Tuning a minibinder against a peptidoglycan-associated lipoprotein

The target is a peptidoglycan-associated lipoprotein from an Elusimicrobiota bacterium: MNRRMNAAIFGALMMAISTMGCAGKGIKKTTPPRPQHEEQETSMRGKEFISTSELATIYFDYDMADLSEDSRDILKKNAVWLKKNPKVEVQIQGHCDDRGTNSYNLGLGQRRATKVRDYYKALGIRMDRMATISYGEEMPVCQESTEECWQKNRRAETMIHKK

The starting design is a minibinder of 86 residues: EERRRVVVRLTVPYSDRARATLRVGGPTLQASAQLLEDEDEPGRVLVIVIRQLTRPNGEVRRKAEYRRVPASEDDTVEVDVEFSLD

A model of the two together, with the target as the first chain:
Amino acid sequence: MNRRMNAAIFGALMMAISTMGCAGKGIKKTTPPRPQHEEQETSMRGKEFISTSELATIYFDYDMADLSEDSRDILKKNAVWLKKNPKVEVQIQGHCDDRGTNSYNLGLGQRRATKVRDYYKALGIRMDRMATISYGEEMPVCQESTEECWQKNRRAETMIHKK
Amino acid sequence: EERRRVVVRLTVPYSDRARATLRVGGPTLQASAQLLEDEDEPGRVLVIVIRQLTRPNGEVRRKAEYRRVPASEDDTVEVDVEFSLD
Repeated sequence: MNRRMNAAIFGALMMAISTMGCAGKGIKKTTPPRPQHEEQETSMRGKEFISTSELATIYFDYDMADLSEDSRDILKKNAVWLKKNPKVEVQIQGHCDDRGTNSYNLGLGQRRATKVRDYYKALGIRMDRMATISYGEEMPVCQESTEECWQKNRRAETMIHKK
Repeated sequence: EERRRVVVRLTVPYSDRARATLRVGGPTLQASAQLLEDEDEPGRVLVIVIRQLTRPNGEVRRKAEYRRVPASEDDTVEVDVEFSLD
């Protein structure tokens, strides 16, 4: 049973809308995203992050966290922009498609984010400007069970901190 | 001019997650919440809340946060998720 919430909006508005969780998964709890590196993740937890066209998303092959040559080229371009904008802080967000357990995908997403962070560091971006987080499979860009969709979900995003 | 906000109340089941998606004129609002056990504070549960706003131009705003809320005798916990449309 799915309920969609509608909101009429002008000014500050509070609505009470009840929703049901994902039907068909039964009674198991899933492991939600959480920080994998306490010191940096804690300092960035609870902050809002925004995408920008200046920092392009990179993509991964199934079950891999290795950076392809195309991904490295993209990250080099991102790093140029980050050097030109030294006050910008980022969170590198790792994502997976929905194959495997939530717990497994939380770990894979973290490895993806960590690989990207380490590459930015090697390119000269200071560690104190970067945090990582794994979203696992929780924020898909599409939810179909096709390779076209899974490919889009296997990604890492470099998101800027909205102050 | 007054800033626009939307507050979405999620009813989060202990056995699964709660999700909501709604469109508000142009932007799409997405929220997800799940329960974690809070070993450090008896009588409370830890909730991970993710909210995401996607504008028609593709810009994404995303936040993940942990909240501690009172444990409920019911099978669910309620949380409010606020979005700013500005």

All structures and binding effects described here are computed predictions, and none has been measured in a lab.

At the starting site, the binder's fifth strand pairs with the target's backbone at Phe49 and Ser51. Its fourth strand lies against the target's Tyr135 and Met139, and binder arginines form salt bridges with the target's Glu48, Glu138 and Glu157. Each mutant carries one swap made in the template, meaning the best design so far.

We begin with arginine 61 to leucine, in the fifth strand. What this swap produces is far weaker predicted binding. In the template, Arg61 rests against the target's Glu48 and Ile50, close to the positive charge of its Lys162. Leucine would remove that possible repulsion, yet the mutant cannot be placed on the target with confidence. A long, charged side chain may suit this partly polar patch better than a branched, oily one. The template keeps its arginine.

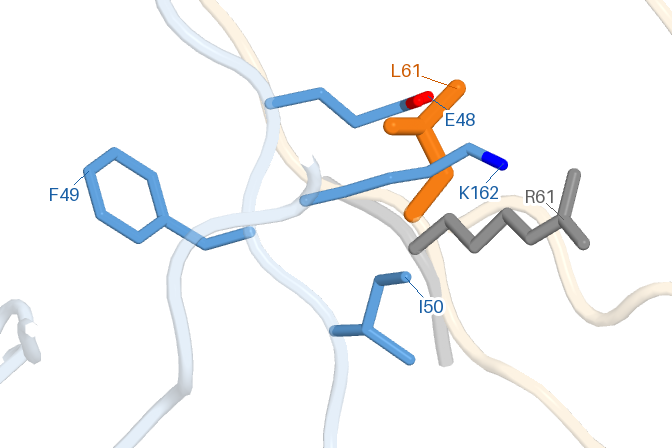
Arginine 61 to leucine, overlaid on the template's pose, with the old side chain in gray, the new one in orange and the target's Glu48, Phe49, Ile50 and Lys162 in blue. Only one of the repeated predictions is pictured each time, with dashes for its possible hydrogen bonds; the text counts only contacts that most of the models share.

In the third strand comes glutamine 34 to phenylalanine. Next to the template, this mutant is predicted to bind the target better. Glutamine lies against the target's Pro32, whereas phenylalanine, with the binder repositioned, meets the target's Leu106 and Glu138. The ring plausibly gains by covering the leucine and the carbon stem of the glutamate. Binder Val8 loses touch with the target's Met5 along the way. Phe34 joins the template.

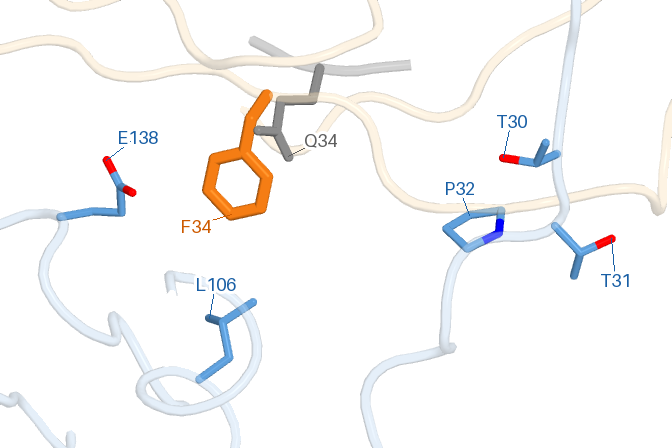
Glutamine 34 to phenylalanine, with the target's Pro32, Leu106 and Glu138.

After a loop swap, tyrosine 14 to glutamate, modelled binding is worse than the template's. The tyrosine has no lasting contact with the target, and the glutamate only grazes the target's Lys29 as the binder shifts. These contacts do not explain the loss. Tyr14 stays.

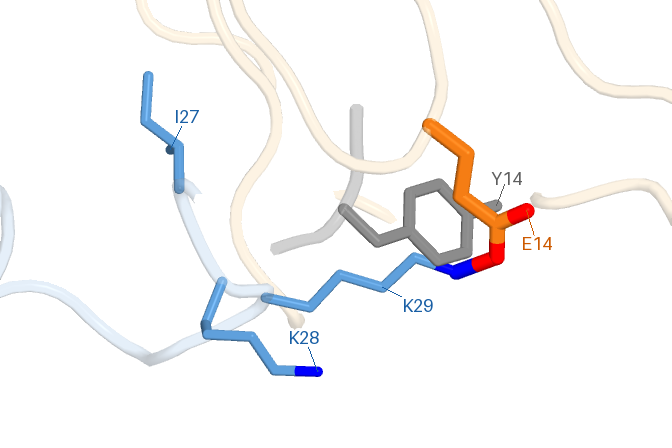
Tyrosine 14 to glutamate, with the target's Ile27, Lys28 and Lys29.

With glutamate 65 changed to aspartate in the fifth strand, predicted binding appears greatly diminished. Glu65 has no regular partner on the target, but shortening it leaves the complex without a reliable arrangement. Aspartate has the same charge and is generally less comfortable in a strand, so the cost may lie in the binder's own structure. The swap is dropped.

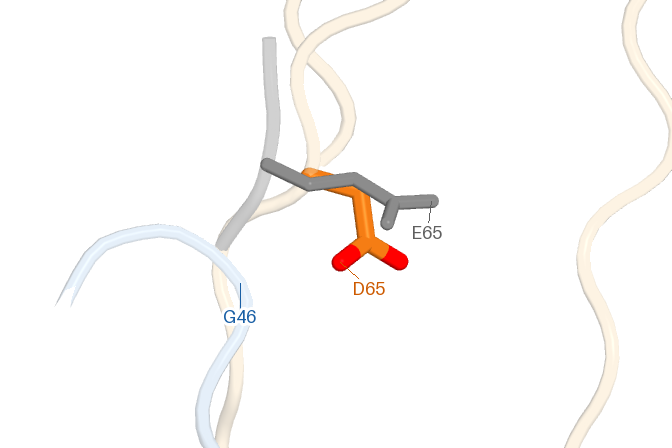
Glutamate 65 to aspartate, overlaid on the template's pose, with the target's Gly46.

Introduced into the template, phenylalanine 34 to arginine produces a loss in computed binding. The ring's contacts with the target's Leu106 and Glu138 give way to a contact with its Asn102 and a salt bridge to Glu138. The binder also moves, and its Arg51 loses a salt bridge to the target's Glu48. A new charge pair apparently does not repay what is given up, and Phe34 remains.

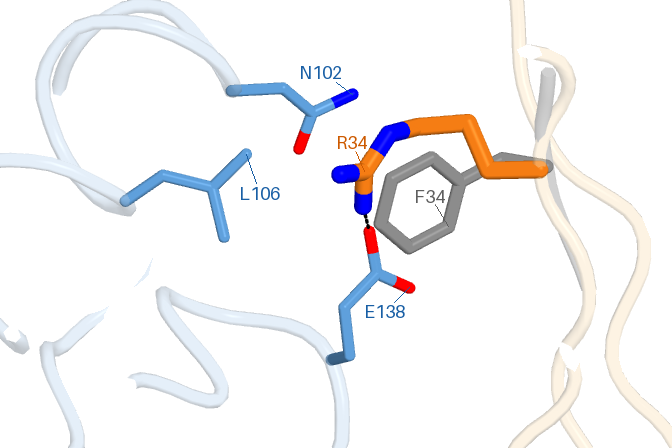
Phenylalanine 34 to arginine, with the template overlaid on the mutant's pose beside the target's Asn102, Leu106 and Glu138.

What isoleucine 50 to leucine produces, in the fourth strand, is tighter predicted binding. The binder's isoleucine touches the target's Tyr135, Glu138 and Met139, and leucine keeps Tyr135 and Glu138. As the binder resettles, its Ser32 comes to rest on Glu138, its Lys63 loses a hydrogen bond to the backbone of the target's Gly46, and its Ala64 leaves Tyr135. The two side chains are the same size and differ in where they branch, so the gain probably comes from fit. Leu50 is carried forward alongside Phe34.

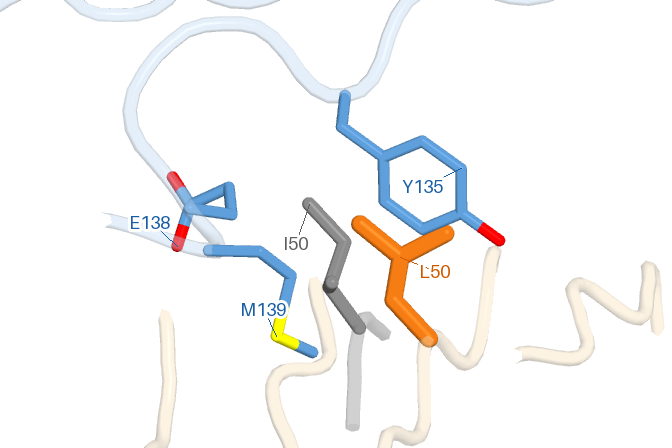
Isoleucine 50 to leucine, with the target's Tyr135, Glu138 and Met139.

Next to this template, the arginine 17 to threonine mutant is expected to bind about equally well. From its loop, Arg17 forms salt bridges with the target's Glu137 and Glu138, while threonine hydrogen bonds to the target's Asn102. In the altered pose, binder Tyr14 reaches the target's Ile27, but binder Arg19, Phe34 and Arg61 respectively lose a hydrogen bond to the target's Glu137 backbone, contact with its Glu138 and a salt bridge to its Glu48. The changes seem to balance out, and the template keeps Arg17.

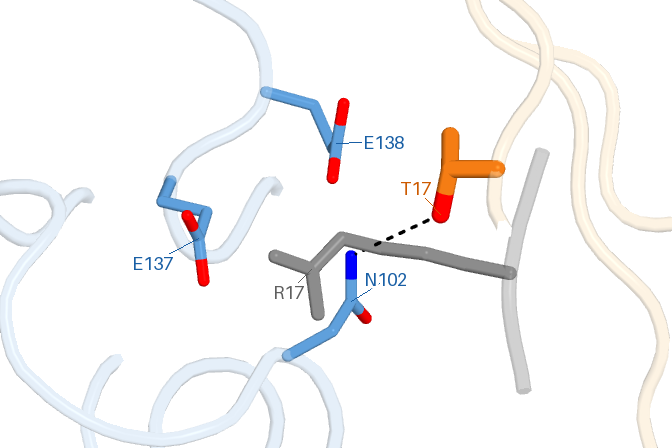
Arginine 17 to threonine, with the target's Asn102, Glu137 and Glu138.

Computed binding after alanine 64 to arginine is far worse than that of the template. Ala64, in the fifth strand, now makes a backbone hydrogen bond with the target's Gly46. No trustworthy pose emerges for the mutant, so the cause is uncertain, but a long side chain may not fit where the backbones come so close. Alanine is retained.

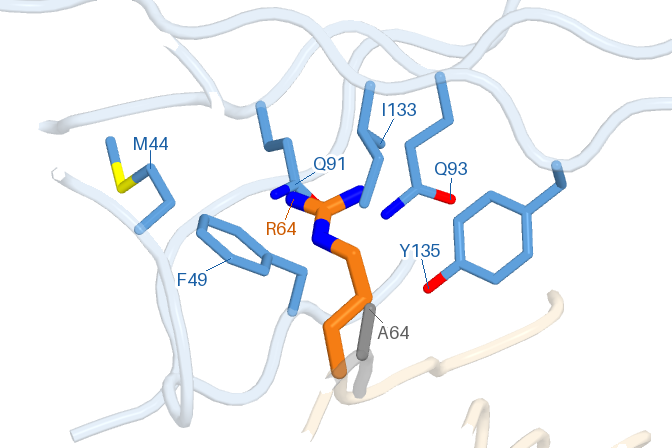
Alanine 64 to arginine, overlaid on the template's pose, with target residues including Phe49, Gln93, Ile133 and Tyr135.

With arginine 62 swapped to glutamine on the same strand, modelled binding appears sharply reduced. Arg62 pairs its backbone with the target's Phe49, hydrogen bonds to its Gln93, lies against its Tyr135 and forms a salt bridge with its Glu157, despite the target's Arg155 nearby. The mutant's placement is uncertain. Glutamine can still make hydrogen bonds, but it likely lacks the reach and charge for this network. Arg62 stays.

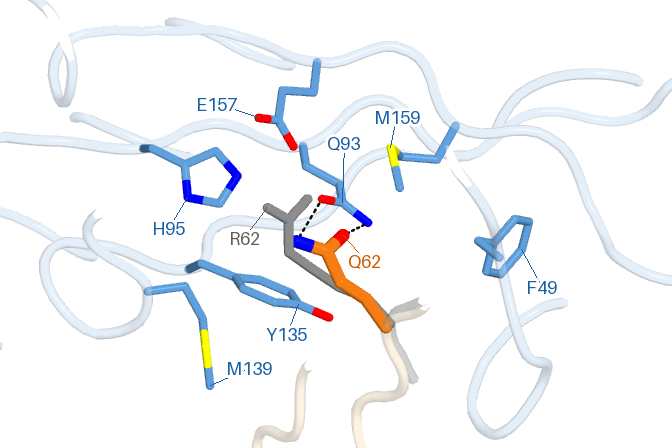
Arginine 62 to glutamine, with target residues including Phe49, Gln93, Tyr135 and Glu157.

Introduced into the third strand, phenylalanine 34 to tryptophan produces a large predicted loss in binding. Phenylalanine sits against the target's Leu106 and Glu138, while the tryptophan mutant finds no convincing position. Being aromatic is apparently not enough, and the double ring may be too bulky here. The template keeps Phe34.

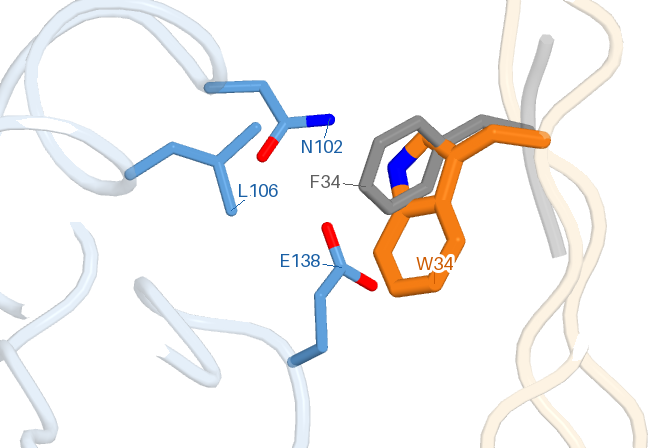
Phenylalanine 34 to tryptophan, overlaid on the template's pose, with the target's Asn102, Leu106 and Glu138.

What arginine 51 to methionine produces is essentially unaltered computed binding. This fourth-strand position gives up its salt bridge with the target's Glu48 and merely brushes the target's Tyr135 and Met139. The binder shifts so that its Lys63 meets Glu48, which may partly compensate, while its Arg19 and Val60 let go of the target's Glu137 backbone and Met159, respectively. The salt bridge looks dispensable, but with nothing gained, Arg51 remains.

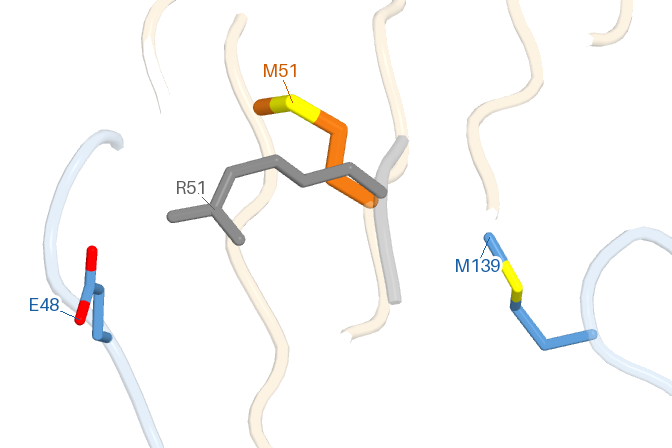
Arginine 51 to methionine, with the target's Glu48 and Met139.

Next to the template, the alanine 64 to glutamine mutant is predicted to bind far worse. Where alanine pairs with the backbone of the target's Gly46, glutamine yields no dependable model of the complex. A neutral side chain thus fares much as arginine does, which points to size more than charge. The swap is set aside.

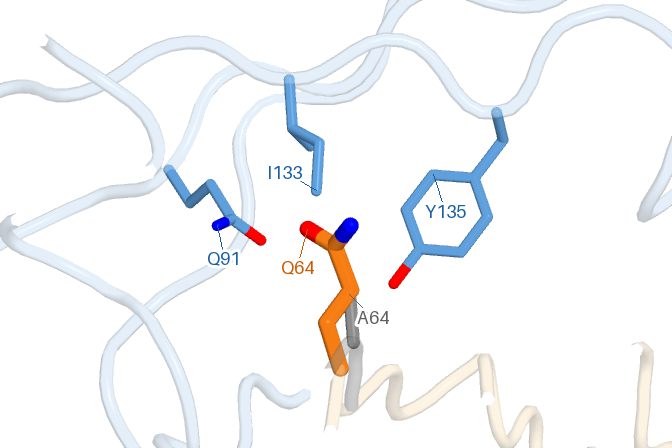
Alanine 64 to glutamine, overlaid on the template's pose, with the target's Gln91, Ile133 and Tyr135.

Expected binding after arginine 61 to glycine is worse than the template's. Arg61 here lies against the target's Glu48, Ile50 and Lys162, with a salt bridge to Glu48. Glycine only skims the target's Glu48, Phe49 and Ile50. The pose changes, bringing binder Leu36 onto the target's Pro32 and binder Arg55 near the like charge of Lys162. Both glycine and leucine lack arginine's length and positive charge, which may explain why neither replaces it. Arg61 is kept.

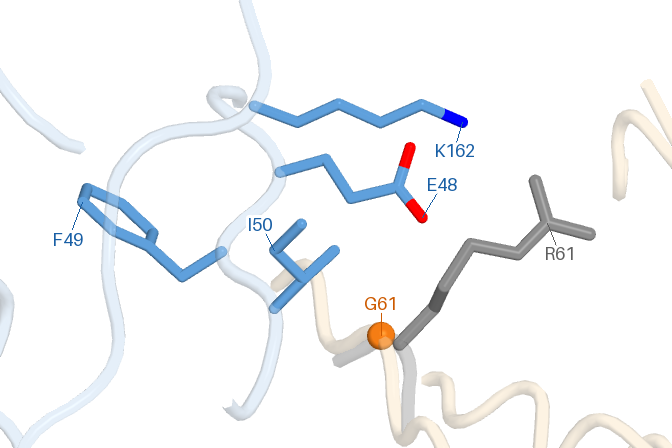
Arginine 61 to glycine, with the target's Glu48, Phe49, Ile50 and Lys162.

With aspartate 75 changed to leucine, predicted binding appears unaffected. Neither residue keeps up any contact with the target from this loop, which probably explains why so different a side chain matters so little. The binder does shift, and its Arg19 loses the hydrogen bond to the target's Glu137 backbone. The template is unchanged.

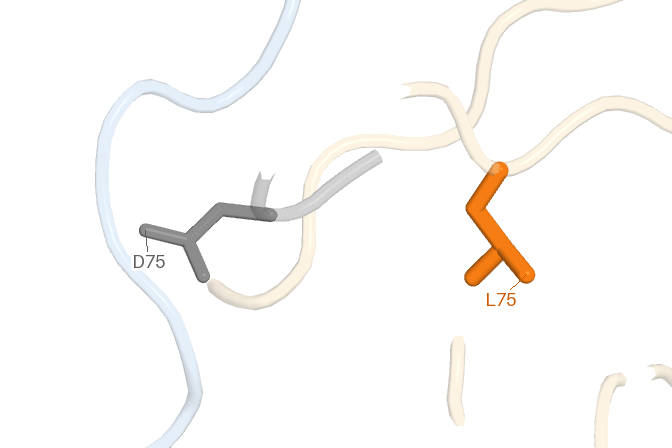
Aspartate 75 to leucine, with the template overlaid on the mutant's pose.

Introduced into the fifth strand, glutamate 59 to tyrosine produces a steep loss in modelled binding. Glu59 leans on the target's Ile50. A ring might seem a good partner for that isoleucine, but the mutant has no well-defined pose, and the original contact does not tell us why. Glu59 stays.

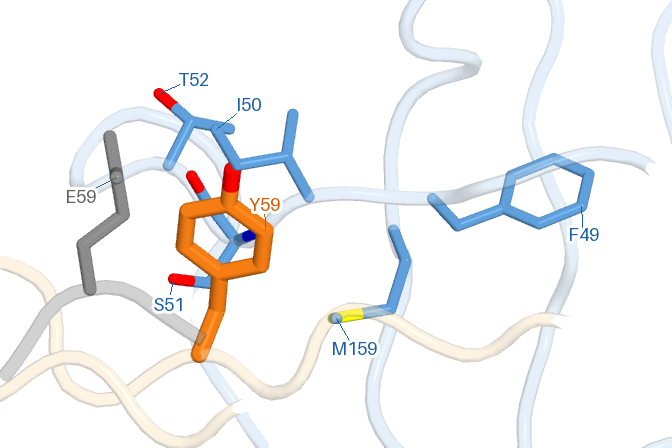
Glutamate 59 to tyrosine, overlaid on the template's pose, with target residues including Ile50, Ser51 and Met159.

What valine 60 to isoleucine produces is about the same predicted binding. Both fifth-strand residues hydrogen bond through their backbone to the target's Ser51 and rest on its Met159, so the extra carbon seems to be tolerated. As the pose adjusts, binder Arg68 nears the target's similarly charged Arg34, binder Arg19 loses its bond to the target's Glu137, and binder Arg61 loses its salt bridge to the target's Glu48. Valine remains.

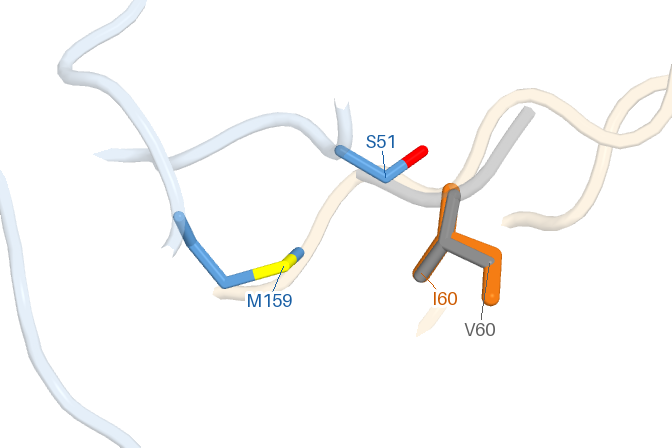
Valine 60 to isoleucine, with the target's Ser51 and Met159.

The best design overall combines glutamine 34 to phenylalanine with isoleucine 50 to leucine, and it is predicted to bind far better than the starting design. Its sequence is: EERRRVVVRLTVPYSDRARATLRVGGPTLQASAFLLEDEDEPGRVLVIVLRQLTRPNGEVRRKAEYRRVPASEDDTVEVDVEFSLD

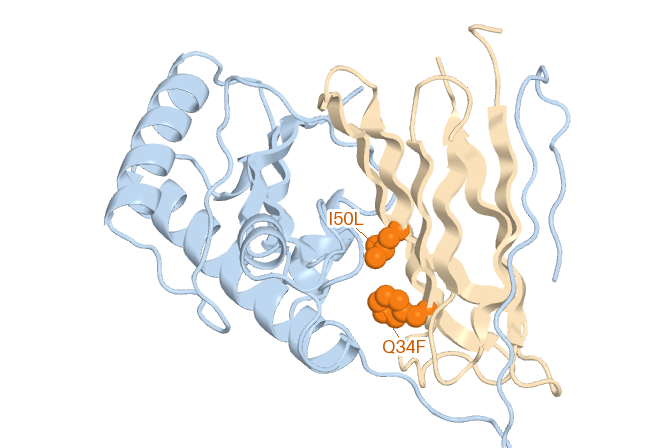
The final complex, with the target in pale blue, the binder in pale orange, and binder Phe34 and Leu50 as orange spheres.

For this target, the predictions favor a binder strand that pairs through the backbone at positions 60, 62 and 64 with the target's Ser51, Phe49 and Gly46. Along that strand they prefer arginine at 62 to reach the target's Gln93 and Glu157, arginine at 61 beside its Glu48, a small alanine at 64, and either valine or isoleucine at 60. Beyond the strand they reward hydrophobic side chains of a particular shape: phenylalanine at 34 against the target's Leu106 and Glu138, and leucine at 50 against its Tyr135 and Glu138.

Binder positions 17, 51 and 75 each accept the swap tried with little predicted change. The swaps to avoid are longer side chains at 64, arginine or tryptophan at 34, and those that remove the arginines at 61 or 62. The predictions also disfavor tyrosine at 59, glutamate at 14 and aspartate at 65, and those last two suggest that a residue can matter even without a steady contact with the target.